Biochemist: The target is a TIGR04076 family protein, with this sequence: MKKVKITVMRKACYEDLISKYENPIEHACDVEEGKVYIANGWNRPENFCESAWSTISPFVLALSCGGEDIYDGWMKNKKSAMISCNDGFRPVSFLIEAIDK

The starting antibody Fv, numbered sequentially along each chain, is: VH: QVQLQESGPGLVKPSQTLSLTCSFSGFSFTDVAIIIGWIRQPSGKGLEWLAHIWADGIIIYNPSLKSRLTISKDTSKNQVSLKITSVTAADTAVYFCARWNMEEIAALSWGQGTLVTVSS VL: DIQMTQSTSSLSASVGDRVTITCRASQSIDGYLNWYQQKPGKAVKLLIYWASTLYSGVPSRFSGSGSGTDYTLTISSLQQEDFATYFCQQVNSYPLTFGQGTKLEIK

Structural biologist: All the structures and binding effects here are computed, and only experiments could confirm them.

Biochemist: So if I introduce light Y94E, does binding go down?

Structural biologist: Yes, it is predicted to drop. Light Y94, in CDR-L3, rests against target C65, and their backbones share a hydrogen bond. The mutant has no reliable modelled pose. Glutamate could still make a backbone bond, so I suspect the cost lies in trading an aromatic ring for a charge.

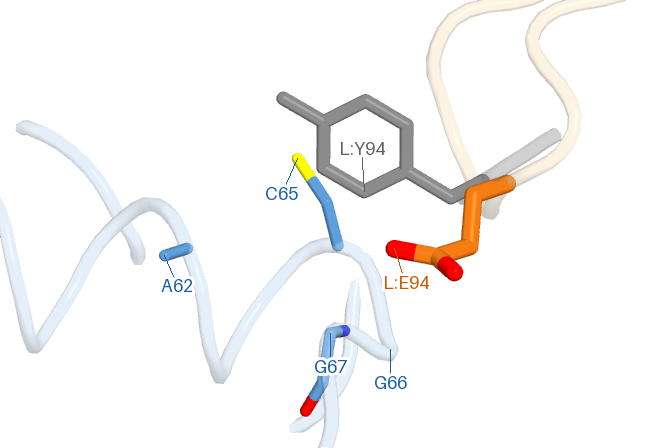
Light Y94E is shown near target A62, C65, G66 and G67, with the old side chain gray, the new one orange and target residues blue. In every panel, a dashed line is a polar contact in that particular model; the discussion ignores those that don't recur across predictions.

Biochemist: Is heavy M102R harmful or helpful?

Structural biologist: Harmful, by the prediction. Heavy M102, in CDR-H3, lies against target W42, S57, P58 and L61. The mutant cannot be placed with confidence, but that largely nonpolar patch would plausibly offer little compensation for burying arginine's charge.

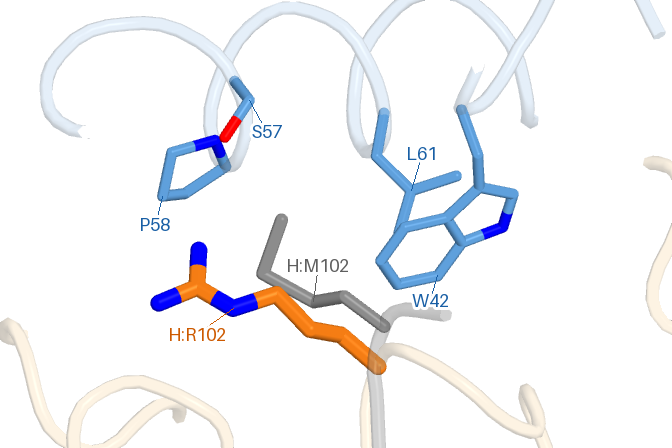
Heavy M102R is shown with target W42, S57, P58 and L61.

Biochemist: Would the antibody bind better or worse after heavy M102F?

Structural biologist: Worse, as modelled, and its position on the target becomes uncertain. Phenylalanine is nonpolar too, so hydrophobicity alone seems insufficient. A rigid ring may not fit where the flexible methionine does.

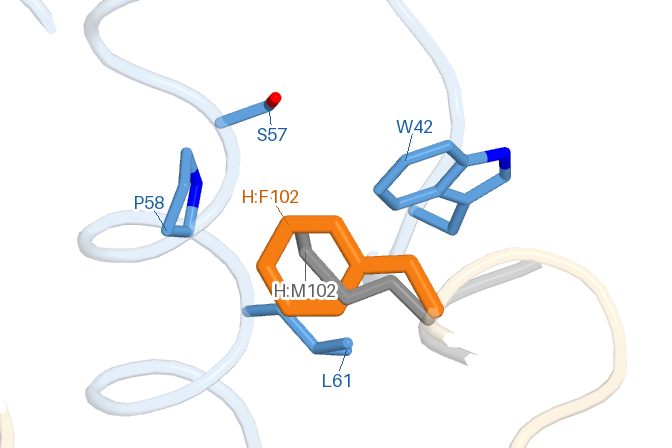
Heavy M102F appears beside target W42, S57, P58 and L61.

Biochemist: Tell me if light N92R compromises binding.

Structural biologist: Yes, predicted binding is compromised. Light N92, in CDR-L3, touches target M1 and hydrogen-bonds to its backbone. Arginine may be too long for that spot, though there is no dependable pose to check this against.

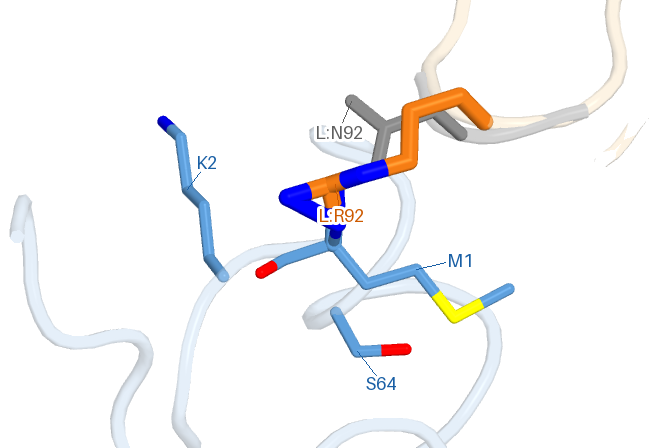
Light N92R is drawn with target M1, K2 and S64.

Biochemist: Is binding to the target diminished in the heavy M102L mutant?

Structural biologist: No, it is expected to be about the same. Leucine keeps target W42, P58 and L61 but loses S57, while heavy I105 gains contact with target W42, perhaps compensating. The starting design remains the running best.

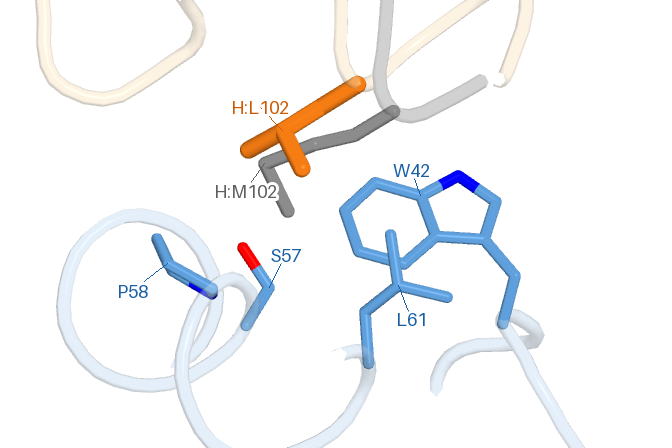
Heavy M102L is shown against target W42, S57, P58 and L61.

Biochemist: Is binding preserved in the heavy I58Y mutant?

Structural biologist: No, it's predicted to be reduced. Heavy I58, in CDR-H2, sits against target P58, F59 and A62. No trustworthy pose emerges with tyrosine, whose larger ring and polar hydroxyl may fit this nonpolar helix surface poorly.

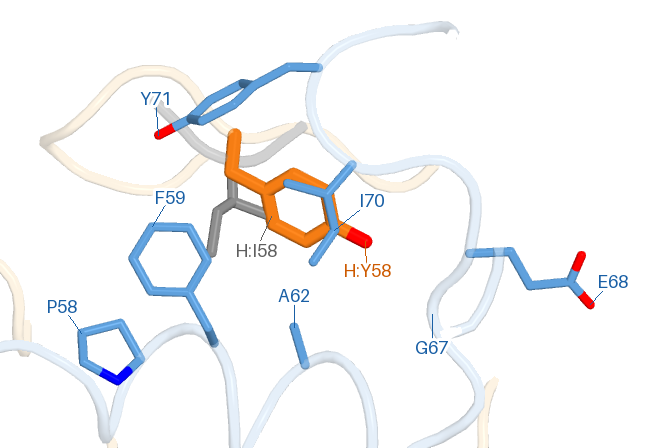
Heavy I58Y appears with target residues including P58, F59, A62 and I70.

Biochemist: If I introduce light N92S, does binding go down?

Structural biologist: Yes, computed binding drops. Serine might be too short to reach the backbone of target M1 as asparagine does, but the mutant's placement is too uncertain to show whether that hydrogen bond breaks.

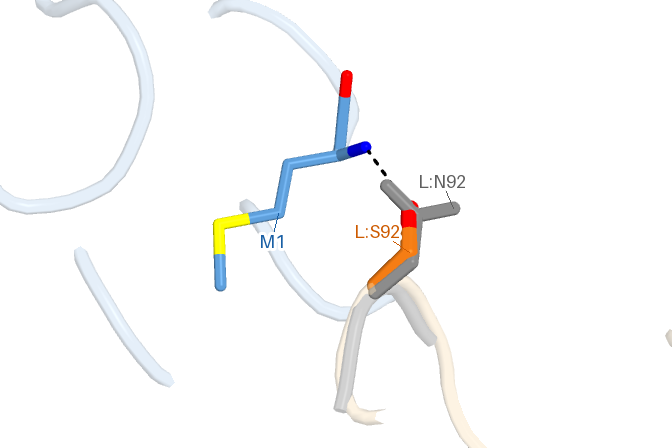
Light N92S is shown beside target M1.

Biochemist: Is heavy E103S harmful or helpful?

Structural biologist: Harmful, the prediction suggests. Heavy E103, in CDR-H3, only grazes target W42, and the mutant has no well-defined pose. So faint a contact doesn't explain the loss.

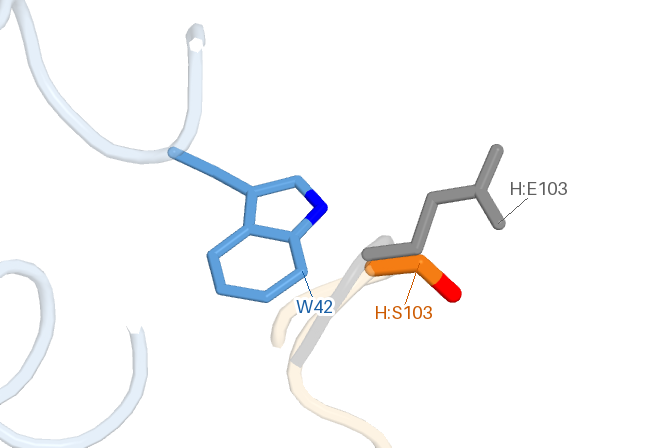
Heavy E103S is drawn next to target W42.

Biochemist: Would the antibody bind better or worse after light L96F?

Structural biologist: Far better, as predicted, and this becomes the running best. Light L96, in CDR-L3, has no consistent contact with the target, whereas phenylalanine reaches target C65, which light Y94 also touches. The larger ring probably fills space that leucine leaves empty. The gain comes even though heavy V32 loosens from target P58 and light N92 loses its packing against target M1.

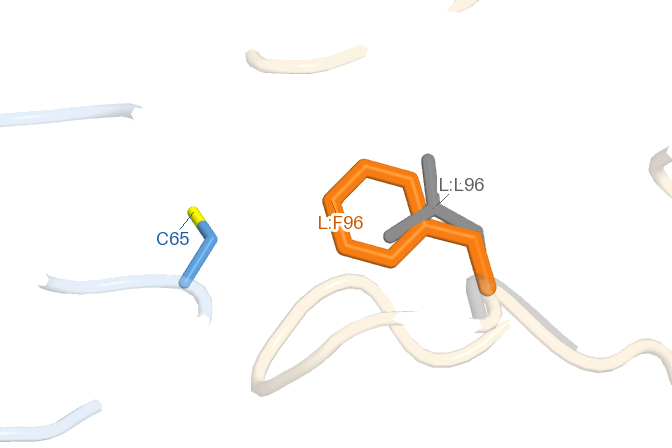
Light L96F is shown with target C65.

Biochemist: With light L96F carried forward, tell me if heavy M102L compromises binding.

Structural biologist: Yes, predicted binding is badly compromised. Leucine again holds target W42, P58 and L61 without S57. This time heavy D56 also loses contact with target P58, and heavy E103 with target W42, although light N92 settles back against target M1. Those neighbouring losses may be why a swap tolerated in one background is costly in another.

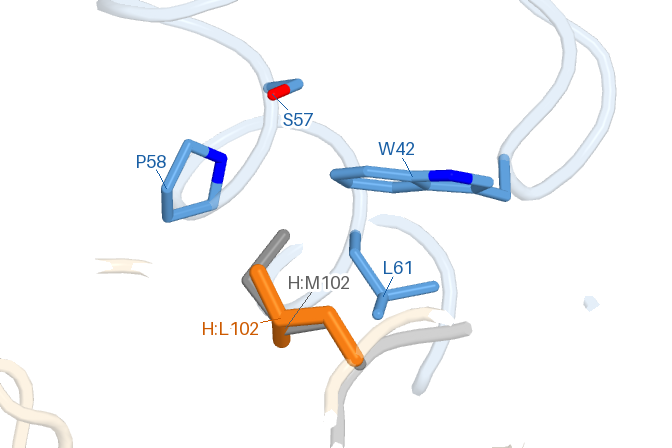
Heavy M102L appears among target W42, S57, P58 and L61.

Biochemist: Is binding diminished in the light N92D mutant?

Structural biologist: No, it is essentially undiminished in the model. Aspartate is close to asparagine in size and shape, and it keeps the hydrogen bond to the backbone of target M1. The charge brings no evident advantage, so the running best keeps asparagine.

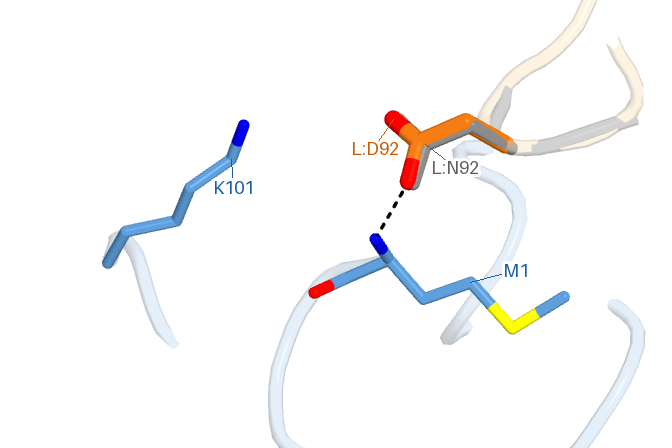
Light N92D is drawn with target M1 and K101.

Biochemist: Is binding preserved in the heavy M102I mutant?

Structural biologist: No, it's expected to be reduced. Isoleucine retains target W42 and L61 but loses S57 and P58, probably because it is shorter than methionine and branches near the backbone. Heavy V32 regains target P58 and heavy K66 forms a salt bridge with target D69, but these apparently don't make up the difference.

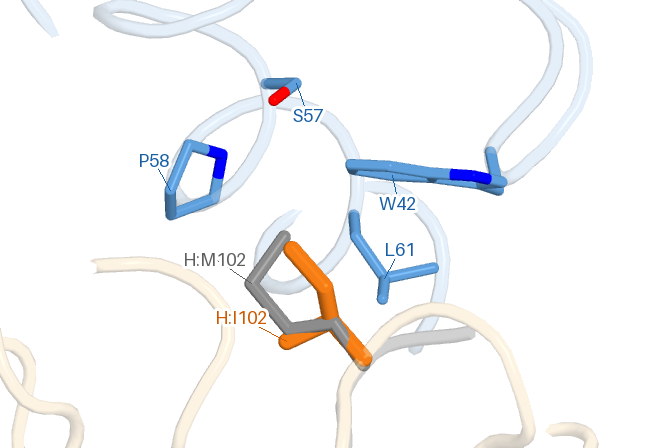
Heavy M102I is shown beside target W42, S57, P58 and L61.

Biochemist: So if I introduce heavy V32P, does binding go down?

Structural biologist: No, predicted binding goes up, and the swap joins light L96F in the running best. Heavy V32, in CDR-H1, only brushes target S54 and P58, and proline just skims P58, so the contacts don't account for the gain. Proline restricts the backbone and might steady the loop in a useful shape.

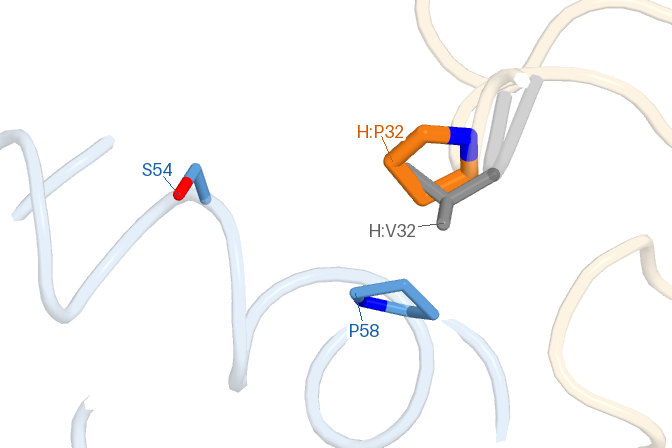
Heavy V32P appears near target S54 and P58.

Biochemist: Is heavy M102V harmful or helpful?

Structural biologist: Very harmful, by the prediction. Like isoleucine, valine touches target W42 and L61 but misses S57 and P58. Heavy D56 also loses its contact with target P58, and heavy E103 with target W42. Valine seems too small to span the patch methionine covers.

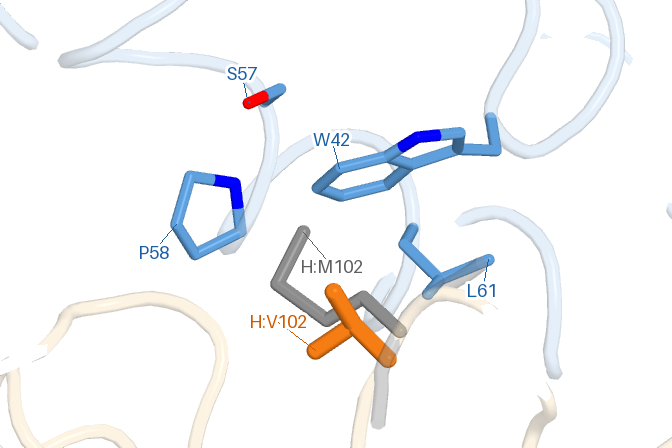
Heavy M102V is drawn against target W42, S57, P58 and L61.

Biochemist: Would the antibody bind better or worse after heavy D56V?

Structural biologist: Far better, as modelled, so the running best takes this swap too. At this CDR-H2 position, both residues lie against target P58 and F59 and make a backbone hydrogen bond to target Y71. With the partners unchanged, the likely difference is chemical. Burying aspartate strips water from a charge, whereas valine offers the proline and phenylalanine rings a matching nonpolar surface.

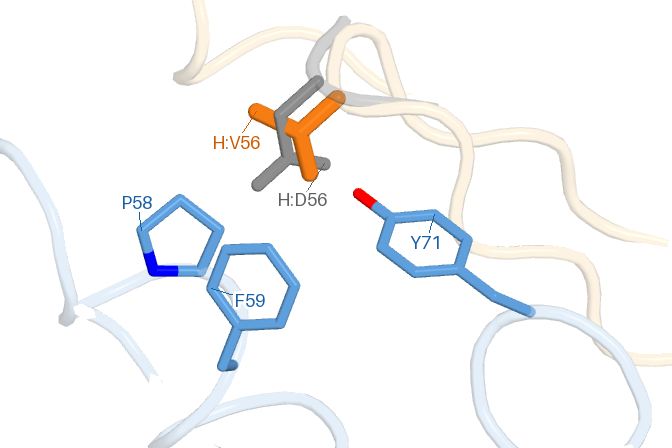
Heavy D56V is shown with target P58, F59 and Y71.

Biochemist: Tell me if light N92R compromises binding in this background.

Structural biologist: Yes, it is again predicted to weaken binding. Arginine keeps the hydrogen bond to the backbone of target M1 and even adds packing there, so lost contacts aren't the explanation. Its length, or its positive charge near target K2, might be unfavorable.

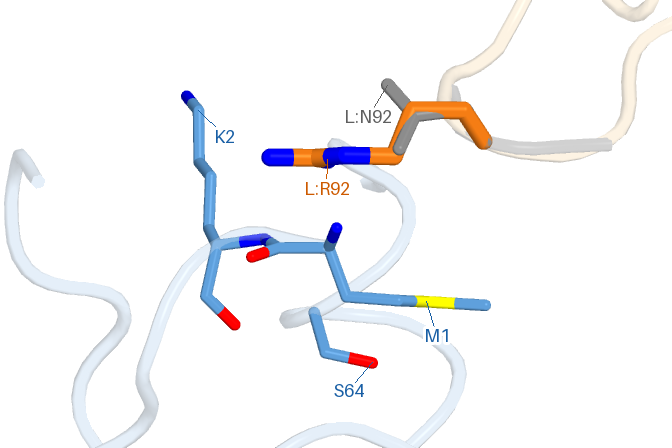
Light N92R appears beside target M1, K2 and S64.

Biochemist: Is binding diminished in the heavy I58L mutant?

Structural biologist: Yes, computed binding is diminished. In the running best, heavy I58 meets target F59, A62 and I70, and leucine trades A62 for P58. Heavy V56 loses its backbone hydrogen bond to target Y71, heavy W54 loses target L61, and heavy I60 shifts from target G67 to A62. Moving the side chain's branch point seems to unsettle CDR-H2, outweighing a new salt bridge between heavy K66 and target D72.

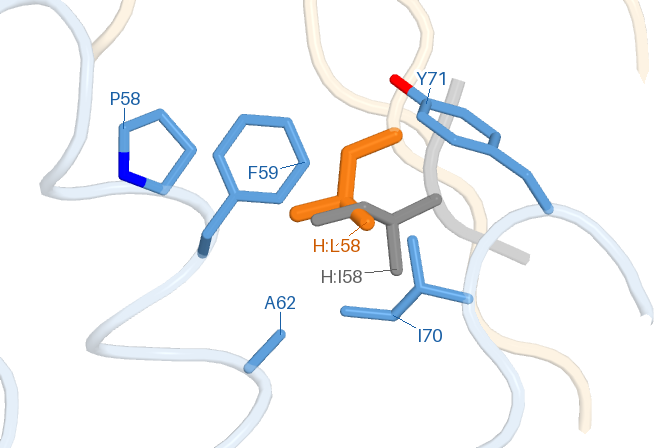
Heavy I58L is drawn with target P58, F59, A62, I70 and Y71.

Biochemist: Is binding preserved in the heavy W54F mutant?

Structural biologist: Yes, essentially preserved in the prediction. Heavy W54, in CDR-H2, covers target P58, L61 and A62. The smaller ring gives up L61, and heavy M102 slips away from target S57, so neither contact seems indispensable. The running best keeps tryptophan.

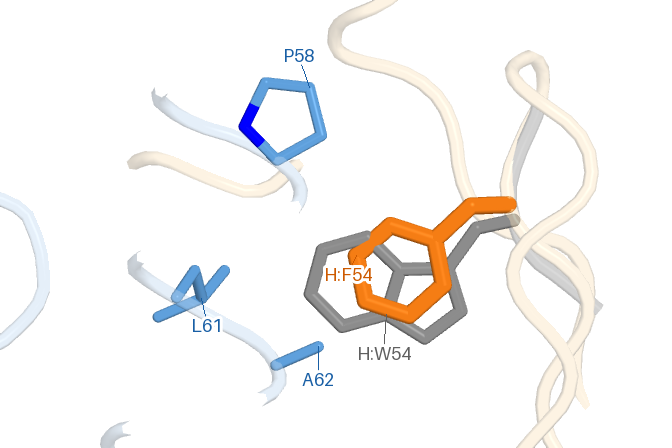
Heavy W54F is shown against target P58, L61 and A62.

Biochemist: Which design comes out best overall?

Structural biologist: The one combining light L96F, heavy V32P and heavy D56V, which is predicted to bind far better than the start. Its sequence is: VH: QVQLQESGPGLVKPSQTLSLTCSFSGFSFTDPAIIIGWIRQPSGKGLEWLAHIWAVGIIIYNPSLKSRLTISKDTSKNQVSLKITSVTAADTAVYFCARWNMEEIAALSWGQGTLVTVSS VL: DIQMTQSTSSLSASVGDRVTITCRASQSIDGYLNWYQQKPGKAVKLLIYWASTLYSGVPSRFSGSGSGTDYTLTISSLQQEDFATYFCQQVNSYPFTFGQGTKLEIK

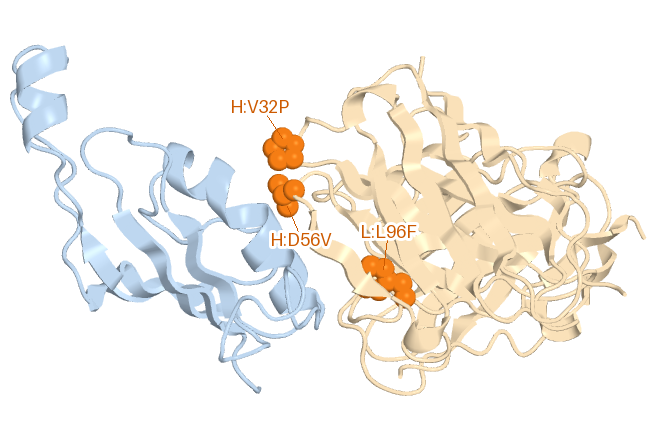
The whole final complex is shown with the target pale blue, the antibody pale orange and the side chains that differ from the start as orange spheres.

Biochemist: What does this target want from a binder?

Structural biologist: The predictions favor closely fitted nonpolar side chains against the target's helical surface at P58, F59, L61, A62 and C65. In CDR-H2, that means tryptophan or phenylalanine at heavy 54, valine over aspartate at heavy 56, and isoleucine over leucine or tyrosine at heavy 58. In CDR-H3, they favor the long, flexible methionine at heavy 102, spanning target W42 and the helix. Charged, aromatic and beta-branched replacements fare worse there, and leucine is tolerated only in the starting background.

On the light chain, they favor aromatic rings at 94 and 96 against target C65, and asparagine or aspartate at 92 to hydrogen-bond with the backbone of target M1. They argue against glutamate at light 94 and serine or arginine at light 92. Proline at heavy 32 and glutamate at heavy 103 are also preferred, for less clear reasons. Overall, predicted binding benefits from keeping charge off the nonpolar helix face and matching side-chain shape as well as hydrophobicity.